A lone phenylalanine, next in sequence to a lysine, stands out among the prolines, alanines and glycines of this site on a bacterial enoyl-CoA hydratase/isomerase family protein. Facing it is a helical minibinder of 80 residues. All structures and outcomes described here are computed, and none has been confirmed by experiment.

Target sequence: MEKEKIQIEIIQNVAVATMDNPPANALSPDLRYEFTSKLDELSENDDVRVLIITGGGEKFFAAGANIPDLLELNREGGLERVTKAREFYNGVAYFKKPVICAINGICMGGGLELALSCDIRIASEHVKVGFPEVNLGLIPGAGGTQRLPRAIGPGWANYLMFTGDAISAQKAFDIGLIQKVVPSEKLVEEALKIADKIKKKGPLAVQAAKSASSRGLEETLERGLDIENEAFAEICETRDKNEGISAFLGKRKPQFEGK

Starting binder sequence: SDLVDRLINLLVSLGPQFVDMADDYRERFDELDEGSEEAKDLFENFFDLVITIWASSPKAGKYSGEMDSLIDDSKDIIFR

This is the structural model for those sequences.
């Protein structure tokens, strides 16, 4: 594909990644490959402290890509496809900087799996989200069966996955899937406001909090506390810790450098 | 109704493997009073399914204009 499927704009230490793969922003192999490459670049770009992911156009965040030709799937083809796709979704989930998902439109199947791979989800008020795969005798193949119950508990997760029903942005907010619902025309503005709050904090501390929380949730509580203790100890050696405390005691704004 | 017919026609256009599904939904719509809450619920669920199939189809681009029009014309039902 000669036209880029991921448009990156960096605005005052915030990267906004817009998916542009008409008509539905399907998470095709080409898009995932391009996105992964850009995530690698953004990870090492010191001008970027927060990433926002959103869909291009007005009607879709992302749909498709996880439901290939239905009659042609067999065990080997199915396994190969989802194993390759997993690398992309894990790349988003393990991205070291915070990721805000700004859900601008229809967010189904693989699109919802991408949103679940992000750290914070906000949505336009007209958004619908769901996992319709069971209607086709399929399941979410890119982390939905794992990330959805971790995000909202097994009860509501099973309801959505077993019925295949979509729910409104407001219902998604009510059950904890989405952290904020806003008018469509204010979506990007709101994502940038949240990013502004985050980017003003110590970037190493924010990244450490994300890493400790996500890694710890994969372990027992006791092992998670060990991970947290080590992260805290490592933060104690940073220049930003000294700057933060010195600025507080001196009643001035801290100037965090990420070191 | 016109919206149901258009949605069914779109589904069938996506491939012959969807004809049995389309026939099943036609029968289910025929059993309901047009305009009832039950018919609207069925339409919403069917619409979400067709969007999913369409978006995953190699024919998504070919039928994007009809899907776009269907979303606009159906918004009072699917976003109620």
């Amino acid at each position: 594909m000669e036209k880029e499927k991921i448009q990156i704009e960096i605005i005052q230490n915030v990267a906004v990644a817009t998916m542009d793969n008409p008509p539905a922003n399907a998470l095709s192999p080409d898009l995932r490959y391009e996105f992964t490459s850009k995530l690698d670049e953004l990870s090492e770009n010191d001008d970027v402290r927060v990433l926002i992911i959103t869909g291009g156009g007005e009607k879709f965040f992302a749909a498709g890509a996880n439901i290939p030709d239905l009659l042609e799937l067999n065990r080997e083809g199915g396994l190969e496809r989802v194993t390759k796709a997993r690398e992309f979704y894990n790349g988003v989930a393990y991205f070291k900087k915070p990721v805000i998902c700004a859900i601008n439109g229809i967010c189904m199947g693989g699109g919802l799996e991408l949103a679940l791979s992000c750290d914070i989800r906000i949505a336009s008020e007209h958004v619908k989200v769901g996992f319709p795969e069971v209607n086709l005798g399929l399941i979410p193949g890119a982390g939905g069966t794992q990330r959805l119950p971790r995000a909202i508990g097994p009860g509501w997760a099973n309801y959505l996955m077993f019925t295949g029903d979509a729910i409104s942005a407001q219902k998604a907010f009510d059950i904890g899937l989405i952290q904020k619902v806003v008018p469509s025309e204010k979506l990007v503005e709101e994502a940038l406001k949240i990013a502004d709050k985050i980017k003003k904090k110590g970037p190493l501390a924010v990244q450490a909090a994300k890493s400790a929380s996500s890694r710890g949730l994969e372990e027992t509580l006791e092992r998670g506390l060990d991970i947290e203790n080590e992260a805290f100890a490592e933060i104690c050696e940073t220049r930003d810790k000294n700057e933060g405390i010195s600025a507080f005691l001196g009643k001035r704004k801290p100037q965090f450098e990420g070191k | 109704s016109d919206l149901v017919d258009r949605l069914i026609n779109l589904l069938v256009s996506l491939g012959p493997q969807f004809v049995d599904m389309a026939d099943d939904y036609r029968e289910r719509f025929d059993e309901l009073d047009e305009g009832s809450e039950e018919a609207k619920d069925l339409f919403e669920n069917f619409f979400d399914l067709v969007i999913t199939i369409w978006a995953s189809s190699p024919k998504a681009g070919k039928y994007s204009g009809e899907m776009d029009s269907l979303i606009d014309d159906s918004k009072d039902i699917i976003f109620r």

Binder helix 3 supplies much of the starting interface. Its W54 lies against that phenylalanine, target F60, its L49 and I53 meet target L136, and its E44 and D48 form salt bridges with target K128. From helix 4, binder D68 and D72 pair with target K59.

## Mutant 1: positions 48, 52 and 54

Together, D48M, T52I and W54R are predicted to weaken binding. Binder M48 trades the salt bridge with target K128 for packing against target I106, M108 and K128, while I52 keeps target P132 and adds M108. Where the tryptophan covered target P23, A24 and F60, the arginine only grazes P23. The added nonpolar contacts apparently cannot repay the loss of both a charge pair and a broad ring, and the starting design is retained.

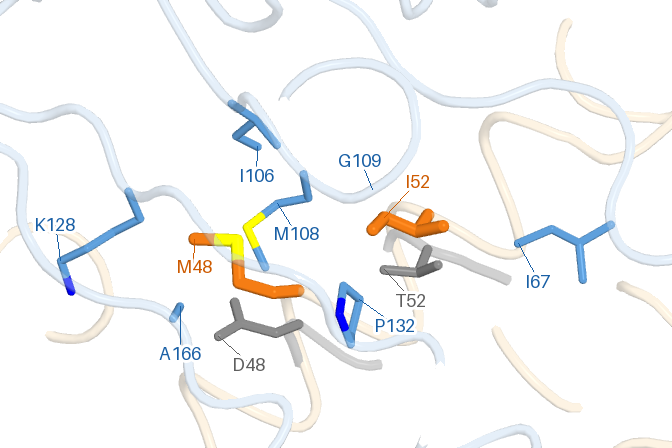
D48M and T52I near target I106, M108, K128 and P132, with old side chains gray, new ones orange and target residues blue. These views use one predicted model apiece and draw its polar contacts as dashes; the text follows the consensus of the predictions, so the two can differ.

## Mutant 2: position 52

On its own, T52L is predicted to strengthen binding. The threonine, in helix 3, contacts only target P132, whereas leucine also reaches target I67 and E133. A longer nonpolar side chain probably fills the space between these stretches of the target better, and leucine also suits a helix more than threonine does. This mutant becomes the best design so far.

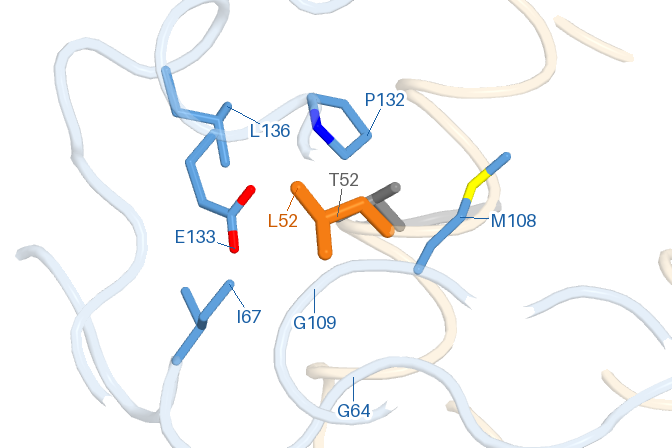
T52L among target I67, P132, E133 and L136.

## Mutant 3: positions 51, 54 and 64

The replacements I51V, W54F and S64A leave predicted binding essentially unchanged. Binder position 51 switches from target I106 to F60, and the smaller ring of F54 keeps target P23 but loses A24 and F60. Binder A64 touches target P23 as the serine did. New helix 4 contacts, including binder M67 against target F60, may offset the smaller ring. None of these replacements is kept.

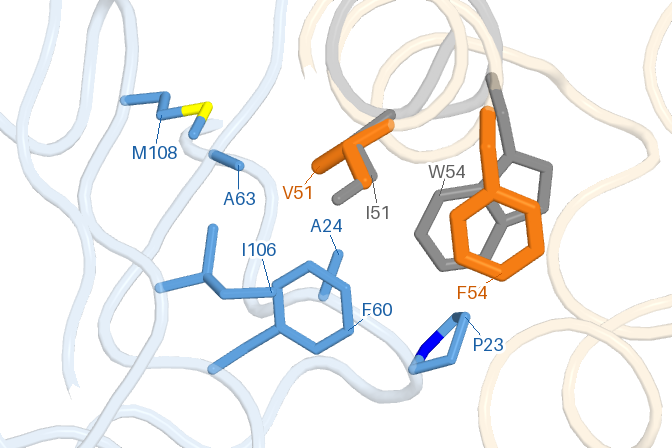
W54F and I51V beside target P23, A24, F60 and I106.

## Mutant 4: positions 48, 65 and 71

Combining D48L, G65P and I71M is predicted to weaken binding sharply. Binder L48 rests against target I106 and M108 but cannot pair with K128, while M71 adds target I106 to the isoleucine's contacts. Binder position 65 has no stable partner before or after. Proline there may nevertheless distort helix 4, which would fit nearby binder A60 and S64 both losing target P23. The lost charge and the proline are both plausible causes, and the set is discarded.

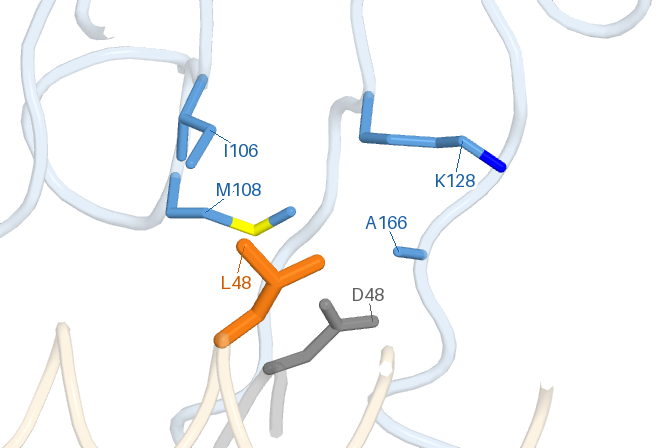
D48L with target I106, M108, K128 and A166.

## Mutant 5: positions 49, 56 and 64

With L49V, S56D and S64A, binding is predicted to strengthen. Binder V49 retains target N135 and L136, and A64 retains target P23. The conspicuous change is at binder position 56, at the end of helix 3. Serine simply leans on target I67, but aspartate fits against target G64 and A65 and forms hydrogen bonds to the backbone of A65, N66 and I67.

A carboxylate is well suited to exposed backbone NH groups, so D56 is the likeliest source of the gain, although it is not tested alone. All three replacements join T52L in the best design so far.

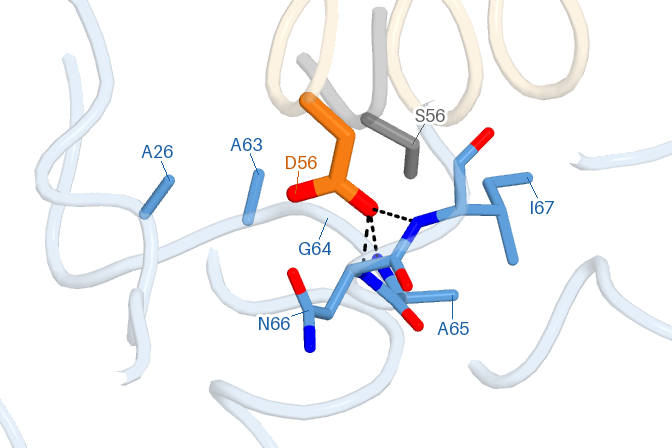
S56D beside target G64, A65, N66 and I67.

## Mutant 6: positions 48, 54 and 56

D48W, W54V and D56H are predicted to weaken binding greatly. Binder W48 spreads over target I106, M108, K128 and A166 but forms no salt bridge. V54 loses the tryptophan's hold on target P23, A24 and F60. H56 exchanges the aspartate's hydrogen bonds for a link between its own backbone and that of target I67. With several anchors disturbed at once, the loss cannot be assigned to any one, and the mutant is set aside.

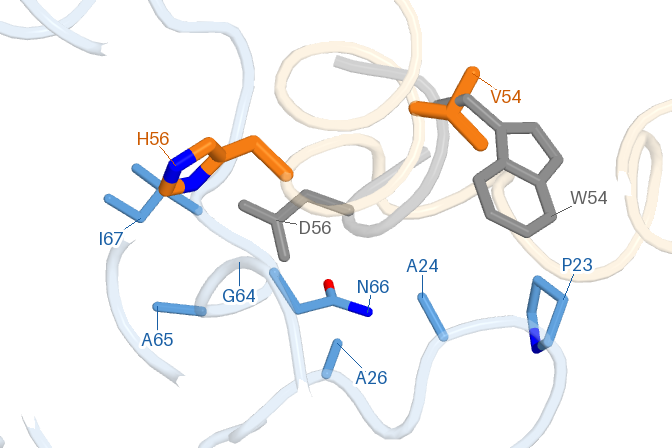
D56H and W54V with target P23, A24, A65, N66 and I67.

## Mutant 7: positions 67, 68 and 79

Much weaker binding is predicted for M67V, D68Q and F79W, all in helix 4. Binder position 67 only brushes target F60 in either form. Q68 stays against target K59 but lacks the charge for a salt bridge, and W79 leaves target I106 and K128 for H126. The bridge from binder D48 to target K128 also disappears. Losing charge pairs at both target lysines may explain the result, and the best design so far stands.

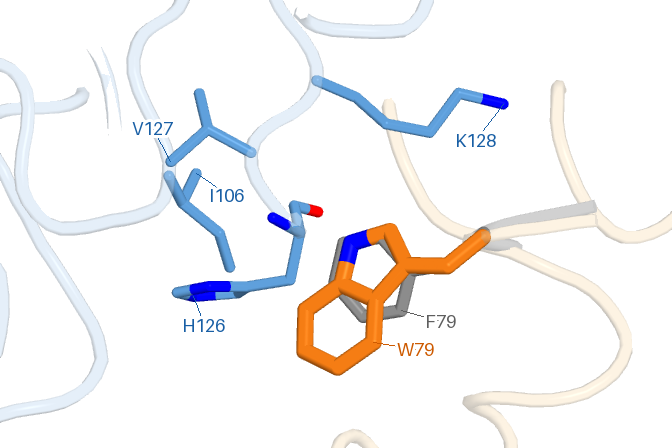
F79W near target I106, H126, V127 and K128.

## Mutant 8: position 45

The single replacement N45I makes no appreciable difference to predicted binding. The asparagine, in helix 3, forms a hydrogen bond with target N135, which isoleucine scarcely reaches. That bond therefore seems to contribute little, perhaps because water can satisfy the same polar groups. The binder keeps N45.

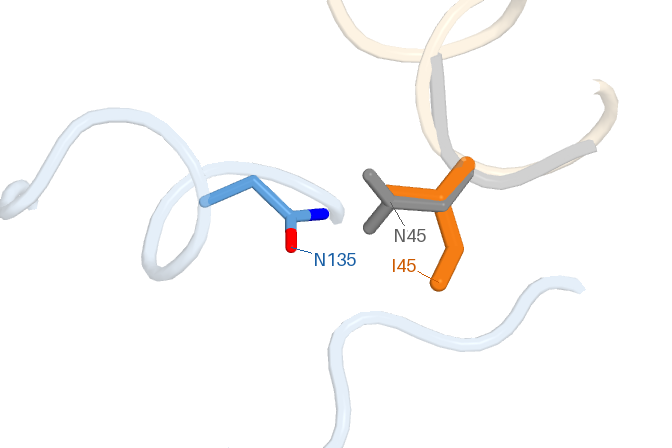
N45I next to target N135.

## Mutant 9: positions 48, 49 and 52

Introducing D48S, V49M and L52R is predicted to weaken binding substantially. Binder S48 keeps target M108 but loses P132 and the K128 salt bridge, while M49 has the same partners as valine. R52 gains a salt bridge with target E133 but gives up target G64, A65 and L136. The new charge pair seems insufficient to replace the old one together with the leucine's packing, and nothing is carried forward.

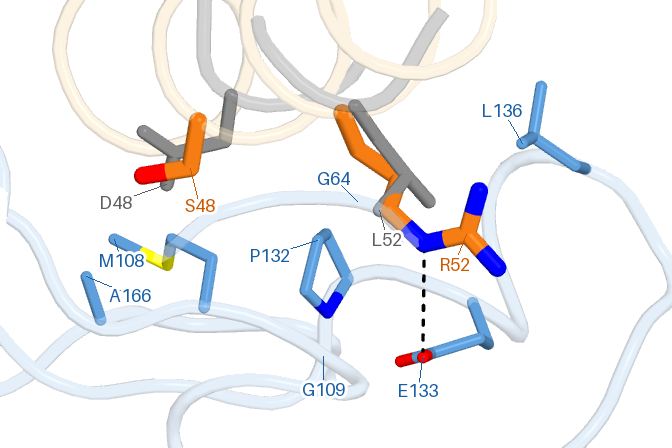
L52R and D48S among target G64, M108, P132, E133 and L136.

## Mutant 10: positions 17, 52 and 64

Predicted binding weakens steeply with Q17E, L52S and A64Q. Binder L52 spans target G64, A65, P132, E133 and L136, whereas serine only skims P132 and probably leaves a gap. In helix 2, E17 retains little contact with target L71. Q64 still meets target P23, but binder D68 loses its salt bridge with target K59. The missing leucine is the most evident explanation, though not an isolated one, and the mutant is dropped.

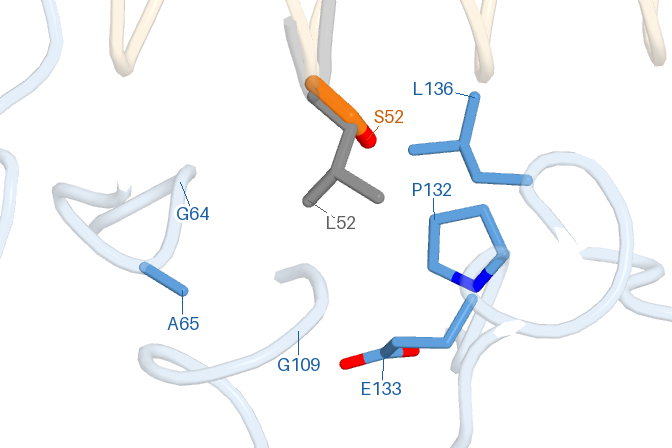
L52S with target G64, A65, P132, E133 and L136.

## Mutant 11: positions 45, 60 and 61

The combination of N45E, A60S and G61K is predicted to strengthen binding. Binder E45 lies against target N135 without the asparagine's hydrogen bond, and S60 touches target P23 as alanine did. K61 makes only glancing contact with target P22 and P23. These small differences do not explain the gain. All three replacements pass into the best design so far.

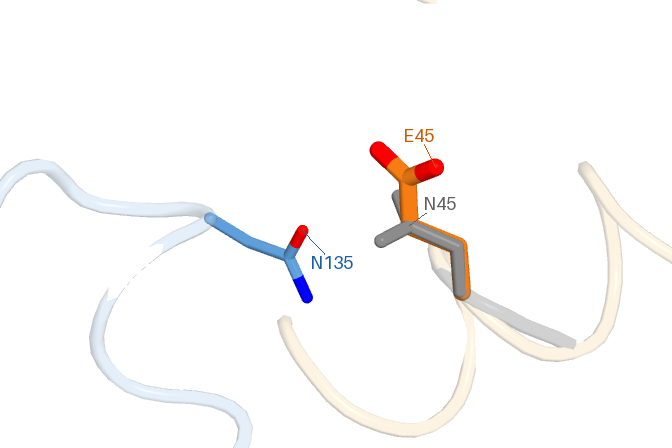
N45E next to target N135.

## Mutant 12: positions 49, 61 and 68

V49E, K61T and D68T are predicted to weaken binding by a wide margin. Binder E49 gains a hydrogen bond to target N135 but leaves L136, a nonpolar partner that binder M21 also loses. T68 touches target K59 without a salt bridge, and binder position 61 remains peripheral. The cost probably comes from uncovering the target leucine, removing the charge pair, or both. The replacements are not adopted.

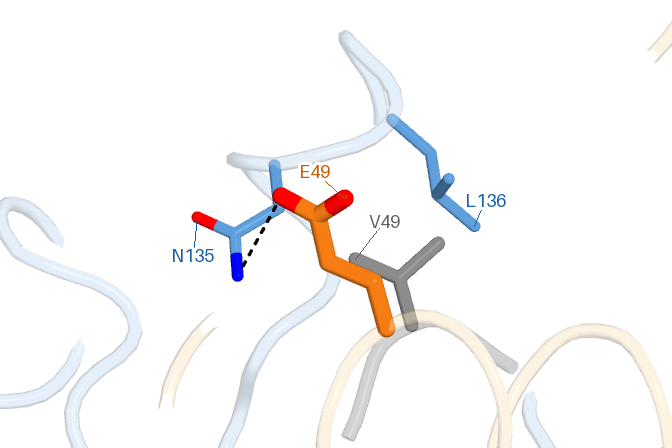
V49E beside target N135 and L136.

## Mutant 13: positions 17, 53 and 57

For Q17L, I53A and S57M, the prediction is weaker binding. Binder I53 contacts target I67 and L136, but alanine hardly reaches even I67. L17 keeps target L71, and M57, in the loop after helix 3, settles against target P68. Elsewhere, binder F79 loses target I106. The new loop contact apparently does not make up for the lost hydrophobic packing, so the best design so far is unchanged.

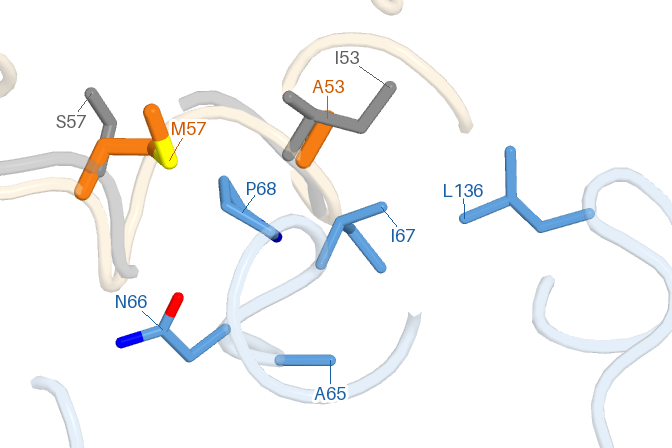
I53A and S57M near target I67, P68 and L136.

## Mutant 14: positions 52, 56 and 58

Together, L52S, D56N and P58K are predicted to weaken binding severely. Binder S52 again keeps only a faint contact with target P132. N56 preserves hydrogen bonds to the backbone of target A65 and N66, but loses the bond to I67 and the aspartate's close packing. K58, in the loop, finds no lasting partner.

Farther away, target K128 loses its bridge to binder D48 and lies near the similarly charged binder R80. Both local and distant changes may contribute, and the mutant is rejected.

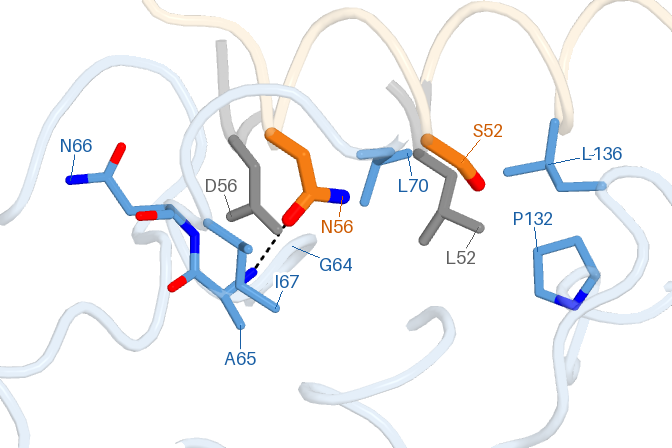
D56N and L52S with target A65, N66, I67 and P132.

## Mutant 15: positions 49, 56 and 60

With V49Q, D56V and S60V, binding is predicted to be far weaker. The binder shifts on the target, and V56, whose side chain cannot form hydrogen bonds, leaves the target G64–I67 segment for P132 and L136. Binder Q49 loses target N135 and L136, and V60 loses target P23. The shift suggests that the aspartate helps position helix 3, although the other replacements may share responsibility. None is retained.

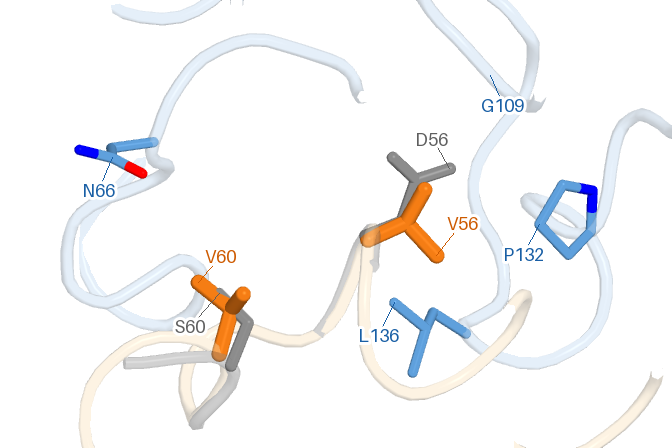
D56V and S60V near target N66, P132 and L136, with the old binder laid onto the new pose.

## The final design

The best design overall is mutant 11, which carries N45E, L49V, T52L, S56D, A60S, G61K and S64A. It is predicted to bind far more strongly than the starting design, and its interface is modelled with confidence.

Final binder sequence: SDLVDRLINLLVSLGPQFVDMADDYRERFDELDEGSEEAKDLFEEFFDVVILIWADSPKSKKYAGEMDSLIDDSKDIIFR

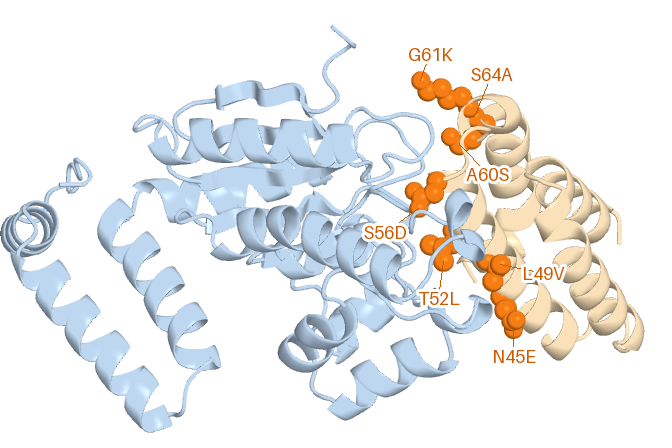
The final complex, with the target pale blue, the binder pale orange and the side chains that differ from the start as orange spheres.

## What this target wants from a binder

The predictions favor an interface centred on binder helix 3. Leucine at position 52, lying between target G64–A65 and P132–E133, has the most direct support because its benefit appears in a single replacement. Aspartate at position 56 seems to suit the backbone of target A65–I67 better than serine, histidine, asparagine or valine. Around these, the favored designs cover target L136 with nonpolar side chains at positions 49 and 53, and set an aromatic ring at position 54 against target P23. Tryptophan there also reaches target F60, though phenylalanine is tolerated in one combination.

The predictions also favor acidic partners for the target lysines: binder E44 and D48 for target K128, with binder F79 alongside, and binder D68 and D72 for target K59. Every mutant that replaces D48 or D68 fares worse, although always with other replacements present. Binder position 45 appears more permissive.

On the same combined evidence, the changes to avoid are removing those acids, placing small or charged residues at the nonpolar positions 49, 52, 53 and 54, and putting proline within helix 4.